The target is a DUF302 domain-containing protein from Tissierellia bacterium: MNIIYEKTTDKSVAQAIESVKAELKKREFGVLFELDMKAKLQEHDLELNGHAVIMDVCNPKQAQKVLNESLSVGYFLPCKIAVFSRDGKTTIGTLLPSELMEQMPGLDLKETAEAVEQVLRESVDAAANS

The starting design is a 63-residue minibinder: MTPKEILLGAQAMSSLAFAKKNGKAEELYDFWKEFFKKSGFDEQVIEFFLEMMEELMEEMEKS

Predicted structure:
Amino acid sequence: MNIIYEKTTDKSVAQAIESVKAELKKREFGVLFELDMKAKLQEHDLELNGHAVIMDVCNPKQAQKVLNESLSVGYFLPCKIAVFSRDGKTTIGTLLPSELMEQMPGLDLKETAEAVEQVLRESVDAAANS
Amino acid sequence: MTPKEILLGAQAMSSLAFAKKNGKAEELYDFWKEFFKKSGFDEQVIEFFLEMMEELMEEMEKS
Repeated sequence: MNIIYEKTTDKSVAQAIESVKAELKKREFGVLFELDMKAKLQEHDLELNGHAVIMDVCNPKQAQKVLNESLSVGYFLPCKIAVFSRDGKTTIGTLLPSELMEQMPGLDLKETAEAVEQVLRESVDAAANS
Repeated sequence: MTPKEILLGAQAMSSLAFAKKNGKAEELYDFWKEFFKKSGFDEQVIEFFLEMMEELMEEMEKS
């Protein structure tokens, strides 16, 4: 089961985040929110070895289309792209909607999930290689 | 904590917030709790995300 897609890059965390935002914008996706997971864990007296920034990403037209077809899909939105750093290695990763939806009985939005998933894969690839 | 744990945990928290607005928070909490238990994730990581989800549910009830 390969529920995430990830690529390594020579970029810093900051550079990778900016590249992800730029590549998403080219594909009509925006970043709604960023979560600093290291800071979040520290609020609970836990430590993350390295860094992780999770971005909530959305194409409003695609979100409208999916939610009009099934409100239950809203429970798995927005999509996520994250930038991880540990031991000087930066990785850009995303959660694959089609693989996540296969874990849920009764959801069959394969075509829509695949379209969004293609954008996510392309954005990760381009951000890592640009 | 692994990239898979981080991405899925973050997804669970986001989807719970949406589910609460639609009166489905407990159903989705139970789904994610079972998902994490079957995932092979580190137990401390599971506990962290379940705690975060419980706190989110409490905060939303006060709003």

The binder's first helix lies across target strands bearing I54, K80, A82 and F84 and reaches target Y75. Its second helix meets target Y75, Q103 and M104, and its third rests against the target stretch from M37 to L46. Every structure and outcome here is computed, and none has been confirmed by experiment.

Our first candidate swaps L to F at position 8 and Q to L at position 44. Binder L8 touches target I3 and L95, while Q44 grazes target L46. What happens to target engagement?

Result: Probably no change. F8 keeps only target L95 and L44 finds no steady partner, so the added hydrophobic bulk seems to go unused.

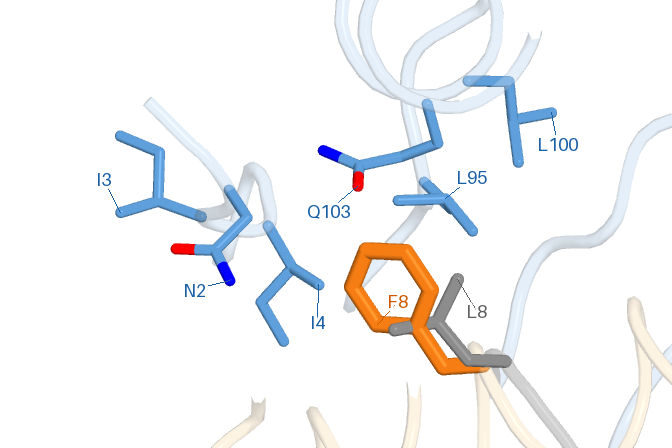
L (gray) to F (orange) at position 8, with target I3, L95 and L100 in blue. In every panel, a dashed line is a polar contact in that particular model; the text follows the consensus of the predictions, so the two can differ.

Binder Q11 and S15 hydrogen-bond to the target backbone at F76 and Y75, respectively. Do Q to E at position 11 and S to D at position 15 improve affinity?

Result: No, predicted affinity is poorer, and the binder cannot be placed reliably. Both carboxylates would be costly to bury, and neither normally donates a hydrogen bond, which may explain the loss.

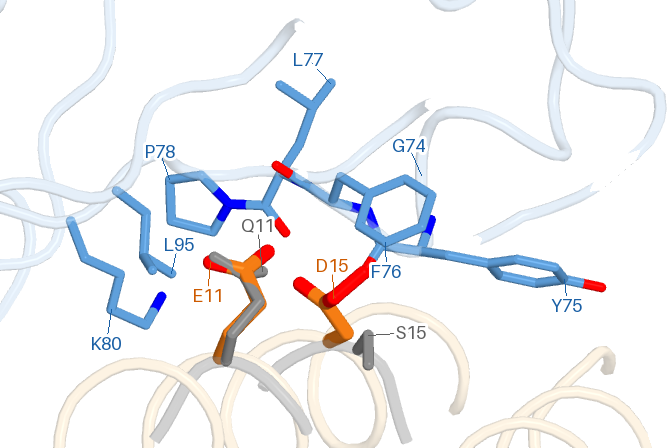
Q to E at position 11 and S to D at position 15, near target Y75, F76 and K80.

Binder Q11 also lies against target K80, L95 and L100, while E55 brushes target H44. Does binding rise with Q to M at position 11 and E to Y at position 55?

Result: No, it is predicted to fall, and the binder's placement is uncertain. Losing glutamine's hydrogen bond is a plausible cause, though either swap could be responsible.

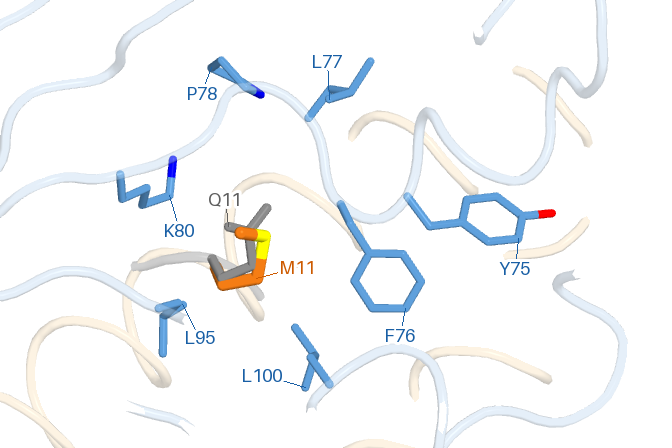
Q to M at position 11, with target F76, K80 and L95.

Binder F18 rests on target G74 and Y75, and F48 on target L41, H44 and L46. Do F to L at position 18 and F to V at position 48 tighten binding?

Result: No, modelled binding is essentially unchanged. L18 keeps both partners, while V48 loses target L41. Smaller hydrophobic side chains apparently suffice here.

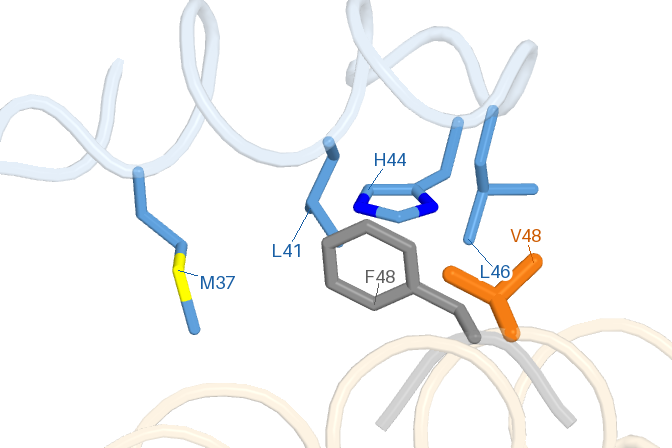
F to V at position 48, with target L41, H44 and L46.

Binder K24 leans on target Y75, and Q44 sits at the edge of target L46. How does engagement respond to K to M at position 24 and Q to F at position 44?

Result: Probably no change. M24 still meets target Y75, perhaps much as lysine's hydrocarbon stem does, and F44 makes no lasting contact.

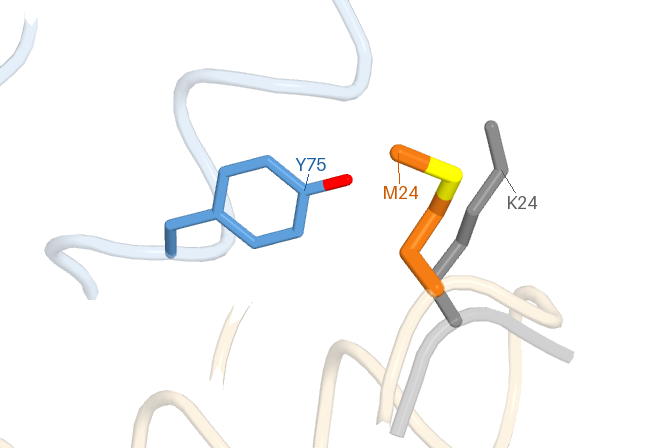
K to M at position 24, beside target Y75.

Binder L7 nestles among target I4, A82, F84 and T94, and F18 covers target G74 and Y75. Do L to K at position 7 and F to I at position 18 give better affinity?

Result: No, predicted affinity is far poorer, with no dependable bound arrangement. Since position 18 tolerates leucine, the likelier cause is lysine's charge entering a largely hydrophobic patch.

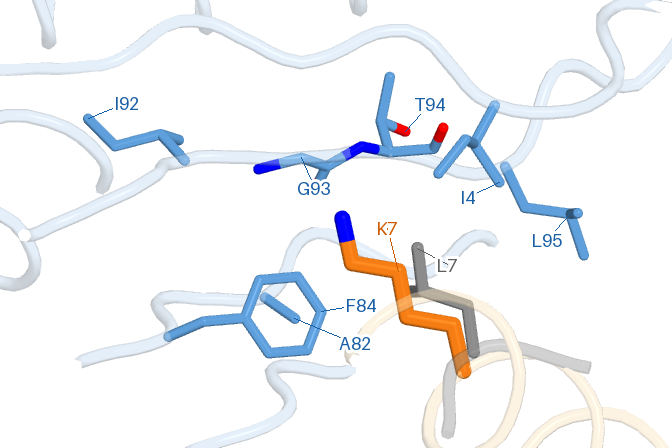
L to K at position 7, overlaid on the earlier design's pose, with target I4, A82 and F84.

Binder S15 hydrogen-bonds to target Y75, and M52 lies along target K40 and H44. Does binding rise after S to I at position 15 and M to T at position 52?

Result: No, computed binding falls, and the new contacts are too uncertain to read. Branched isoleucine may crowd the target backbone, or threonine may be too short to replace methionine.

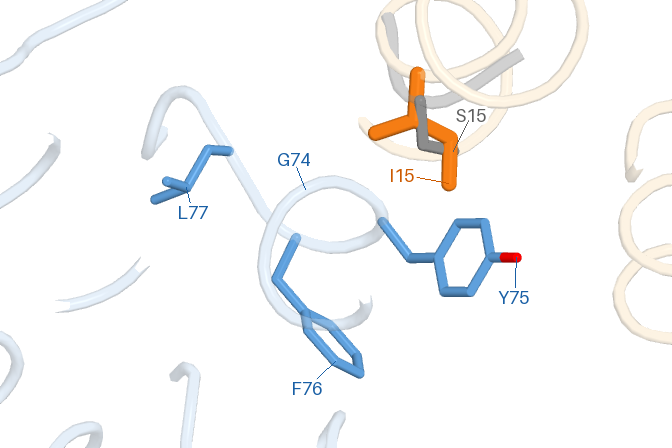
S to I at position 15, with target G74, Y75 and F76.

Binder K4 touches target I3 and I4, and S14 hydrogen-bonds to target K80. Does a candidate with K to F at position 4 and S to K at position 14 bind more tightly?

Result: No, binding is predicted to be far weaker, and no trustworthy pose emerges. Repulsion between the new lysine and target K80 is a reasonable guess, although F4 may contribute.

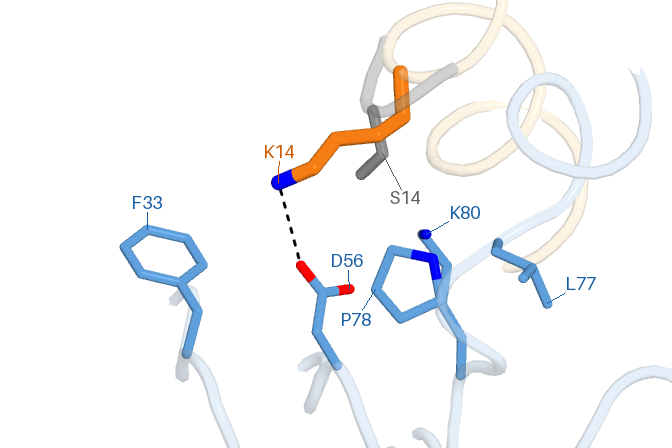
S to K at position 14, with target D56, P78 and K80.

Binder F18 and A19 both contact target Y75. What do F to W at position 18 and A to S at position 19 do to engagement?

Result: Probably no change. Both keep that contact, and W18 also reaches target L67 and hydrogen-bonds to the backbone of target L71. The contacts do not explain why this brings no gain.

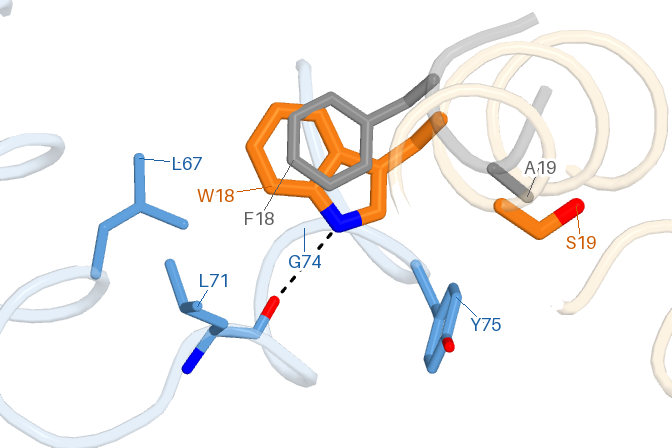
F to W at position 18 and A to S at position 19, with target L67, L71 and Y75.

Binder P3 sits on target F84, and F49 on target M37. Do P to I at position 3 and F to Y at position 49 improve affinity over the starting design?

Result: Yes, predicted affinity is better, and both swaps enter the best design so far. Binder I3 spans target A82, F84 and T91, and binder L7 gains target I81 and G93 while losing F84. Y49 only skims target M37, so fuller packing against the strands is the likelier benefit.

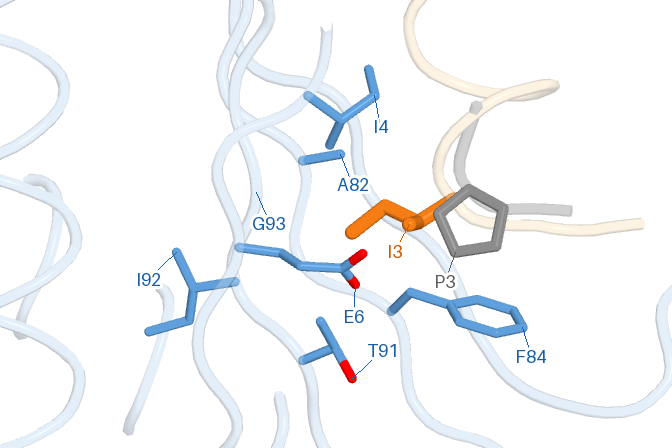
P to I at position 3, with target A82, F84 and T91.

In this design, binder A10 touches target I54 and K80, and L28 touches target Y75 and M104. Does binding rise after A to H at position 10 and L to M at position 28?

Result: Yes, it is predicted to rise, and both swaps carry forward. Each residue keeps its partners, and H10 adds target M37. Binder I6 also regains target M37, and W32 gains target L100. Histidine may fill space that alanine leaves empty, though M28 could share the credit.

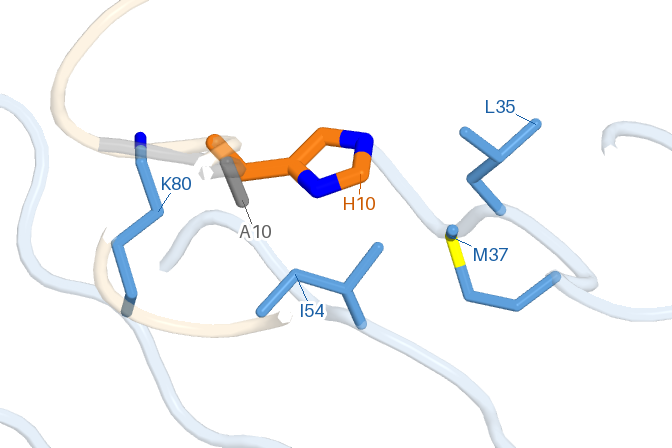
A to H at position 10, with target M37, I54 and K80.

Binder L8 now rests on target L95, and F31 on target Q103 and M104. Do L to M at position 8 and F to L at position 31 give tighter binding than the best design so far?

Result: No, modelled binding is far weaker. M8 adds target I3, but L31 loses target Q103, and nearby binder M28 and W32 lose target M104 and L100, respectively. The ring may support packing along the second helix.

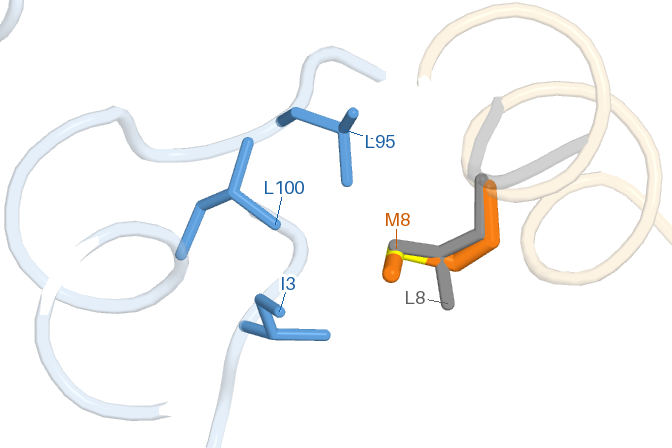
L to M at position 8, with target I3, L95 and L100.

Binder M28 bridges target Y75 and M104, next to F31 on target Q103 and M104. What should we expect from M to V at position 28 and F to M at position 31?

Result: Probably much weaker engagement. V28 keeps only target Y75, and M31 only target M104. Trimming both side chains seems to leave this patch underfilled.

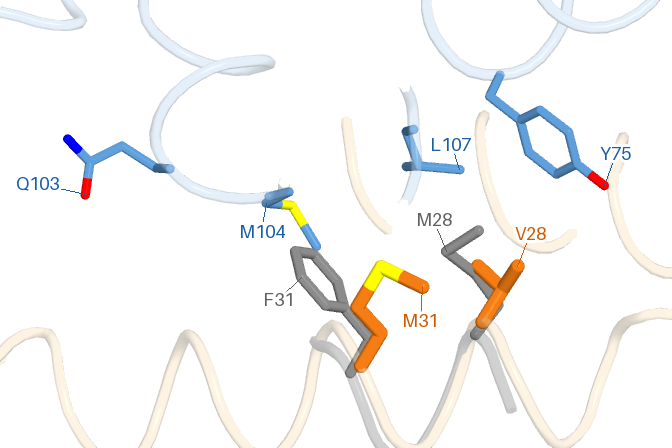
M to V at position 28 and F to M at position 31, with target Y75, Q103 and M104.

Binder F48 contacts target M37, L41, H44 and L46, and M52 contacts target K40. Do F to H at position 48 and M to W at position 52 improve affinity?

Result: No, expected affinity is far poorer. H48 loses target M37, while W52 stays on target K40. Valine is tolerated at 48 in an earlier candidate, so histidine's polarity or tryptophan's bulk may be the trouble.

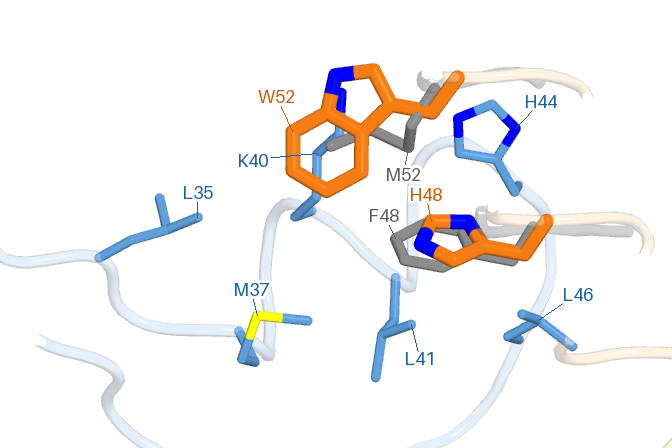
F to H at position 48 and M to W at position 52, with target M37, K40 and H44.

Binder S15 still hydrogen-bonds to target Y75, and M52 still meets target K40. Does binding rise after S to A at position 15 and M to E at position 52?

Result: No, predicted binding stays flat, and neither swap is kept. A15 gives up the hydrogen bond, while E52 forms a salt bridge with target K40 and a hydrogen bond to target H44. These changes may cancel, or each may matter little.

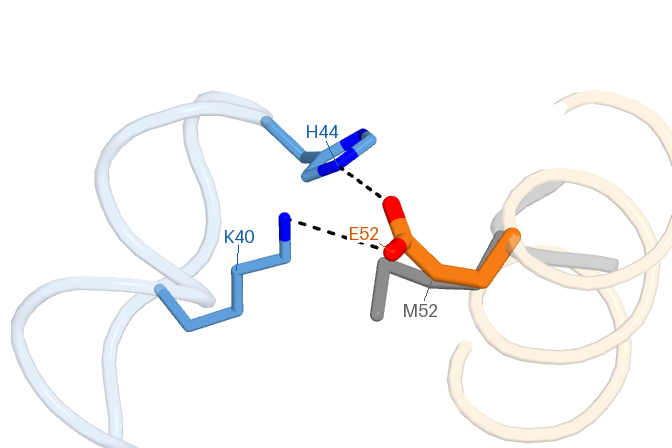
M to E at position 52, with target K40 and H44.

Binder Q11 now hydrogen-bonds to the backbone of target Y75 and touches target F76, L95 and L100, while F31 covers target Q103 and M104. Do Q to T at position 11 and F to I at position 31 tighten binding?

Result: No, computed binding is far weaker. T11 loses the hydrogen bond and target L100, and I31 trades both partners for target L107. Both replacements may lack the necessary reach.

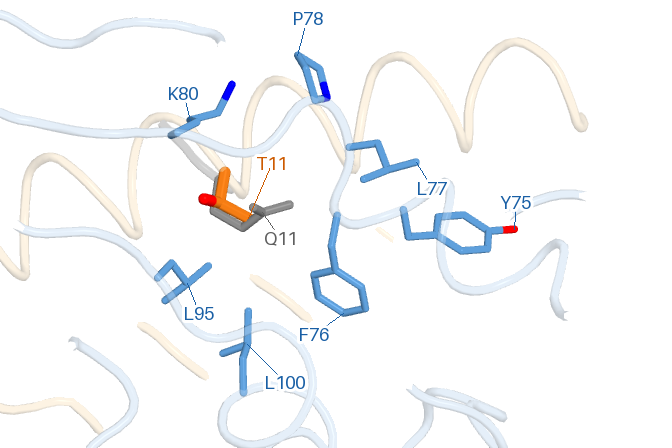
Q to T at position 11, with target Y75, F76 and L100.

Binder I3 lies on target A82, F84 and T91, and A19 on target Y75. How does engagement respond to I to A at position 3 and A to M at position 19?

Result: Probably much weaker engagement. A3 retains only target F84, while M19 stays on target Y75. Lost packing on the strands is a likely reason, though crowding by M19 remains possible.

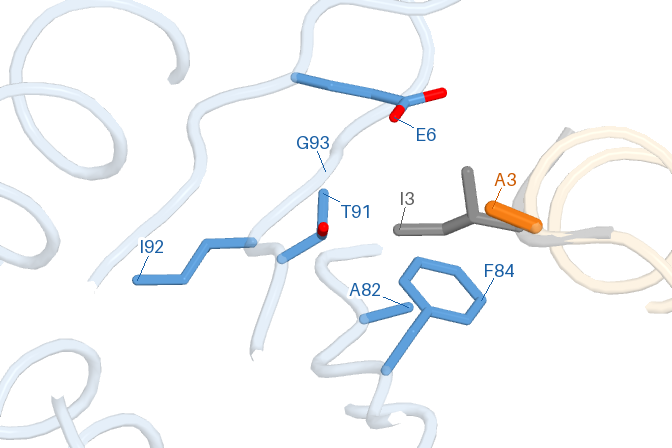
I to A at position 3, with target A82, F84 and T91.

The best design overall carries I3, H10, M28 and Y49, has a confidently modelled interface, and is predicted to bind far better than the start: MTIKEILLGHQAMSSLAFAKKNGKAEEMYDFWKEFFKKSGFDEQVIEFYLEMMEELMEEMEKS

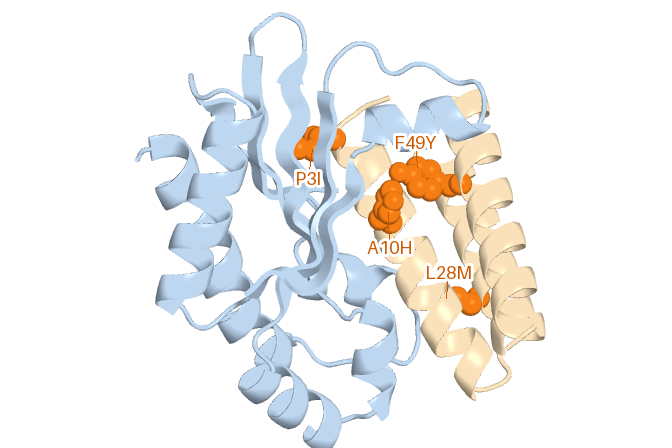
The final complex, with the target pale blue, the binder pale orange and the changed side chains as orange spheres.

So what does this target want? The predictions favor substantial hydrophobic side chains at binder positions 3 and 7, against the strands around target A82, and histidine at 10, reaching target M37. They favor neutral hydrogen-bonding residues along the same helix, with Q11 meeting the target backbone and S14 meeting target K80. On the second helix, they favor long M28 and aromatic F31 over target M104, and on the third, a hydrophobic residue at 48.

Because the swaps come in pairs, each preference is an inference. Binder position 18 accepts several hydrophobic sizes, and added hydrophobicity at 44 shows no benefit. The predictions argue against charges at binder positions 7, 11, 14 and 15, and against shrinking the side chains at 3, 11, 28 and 31.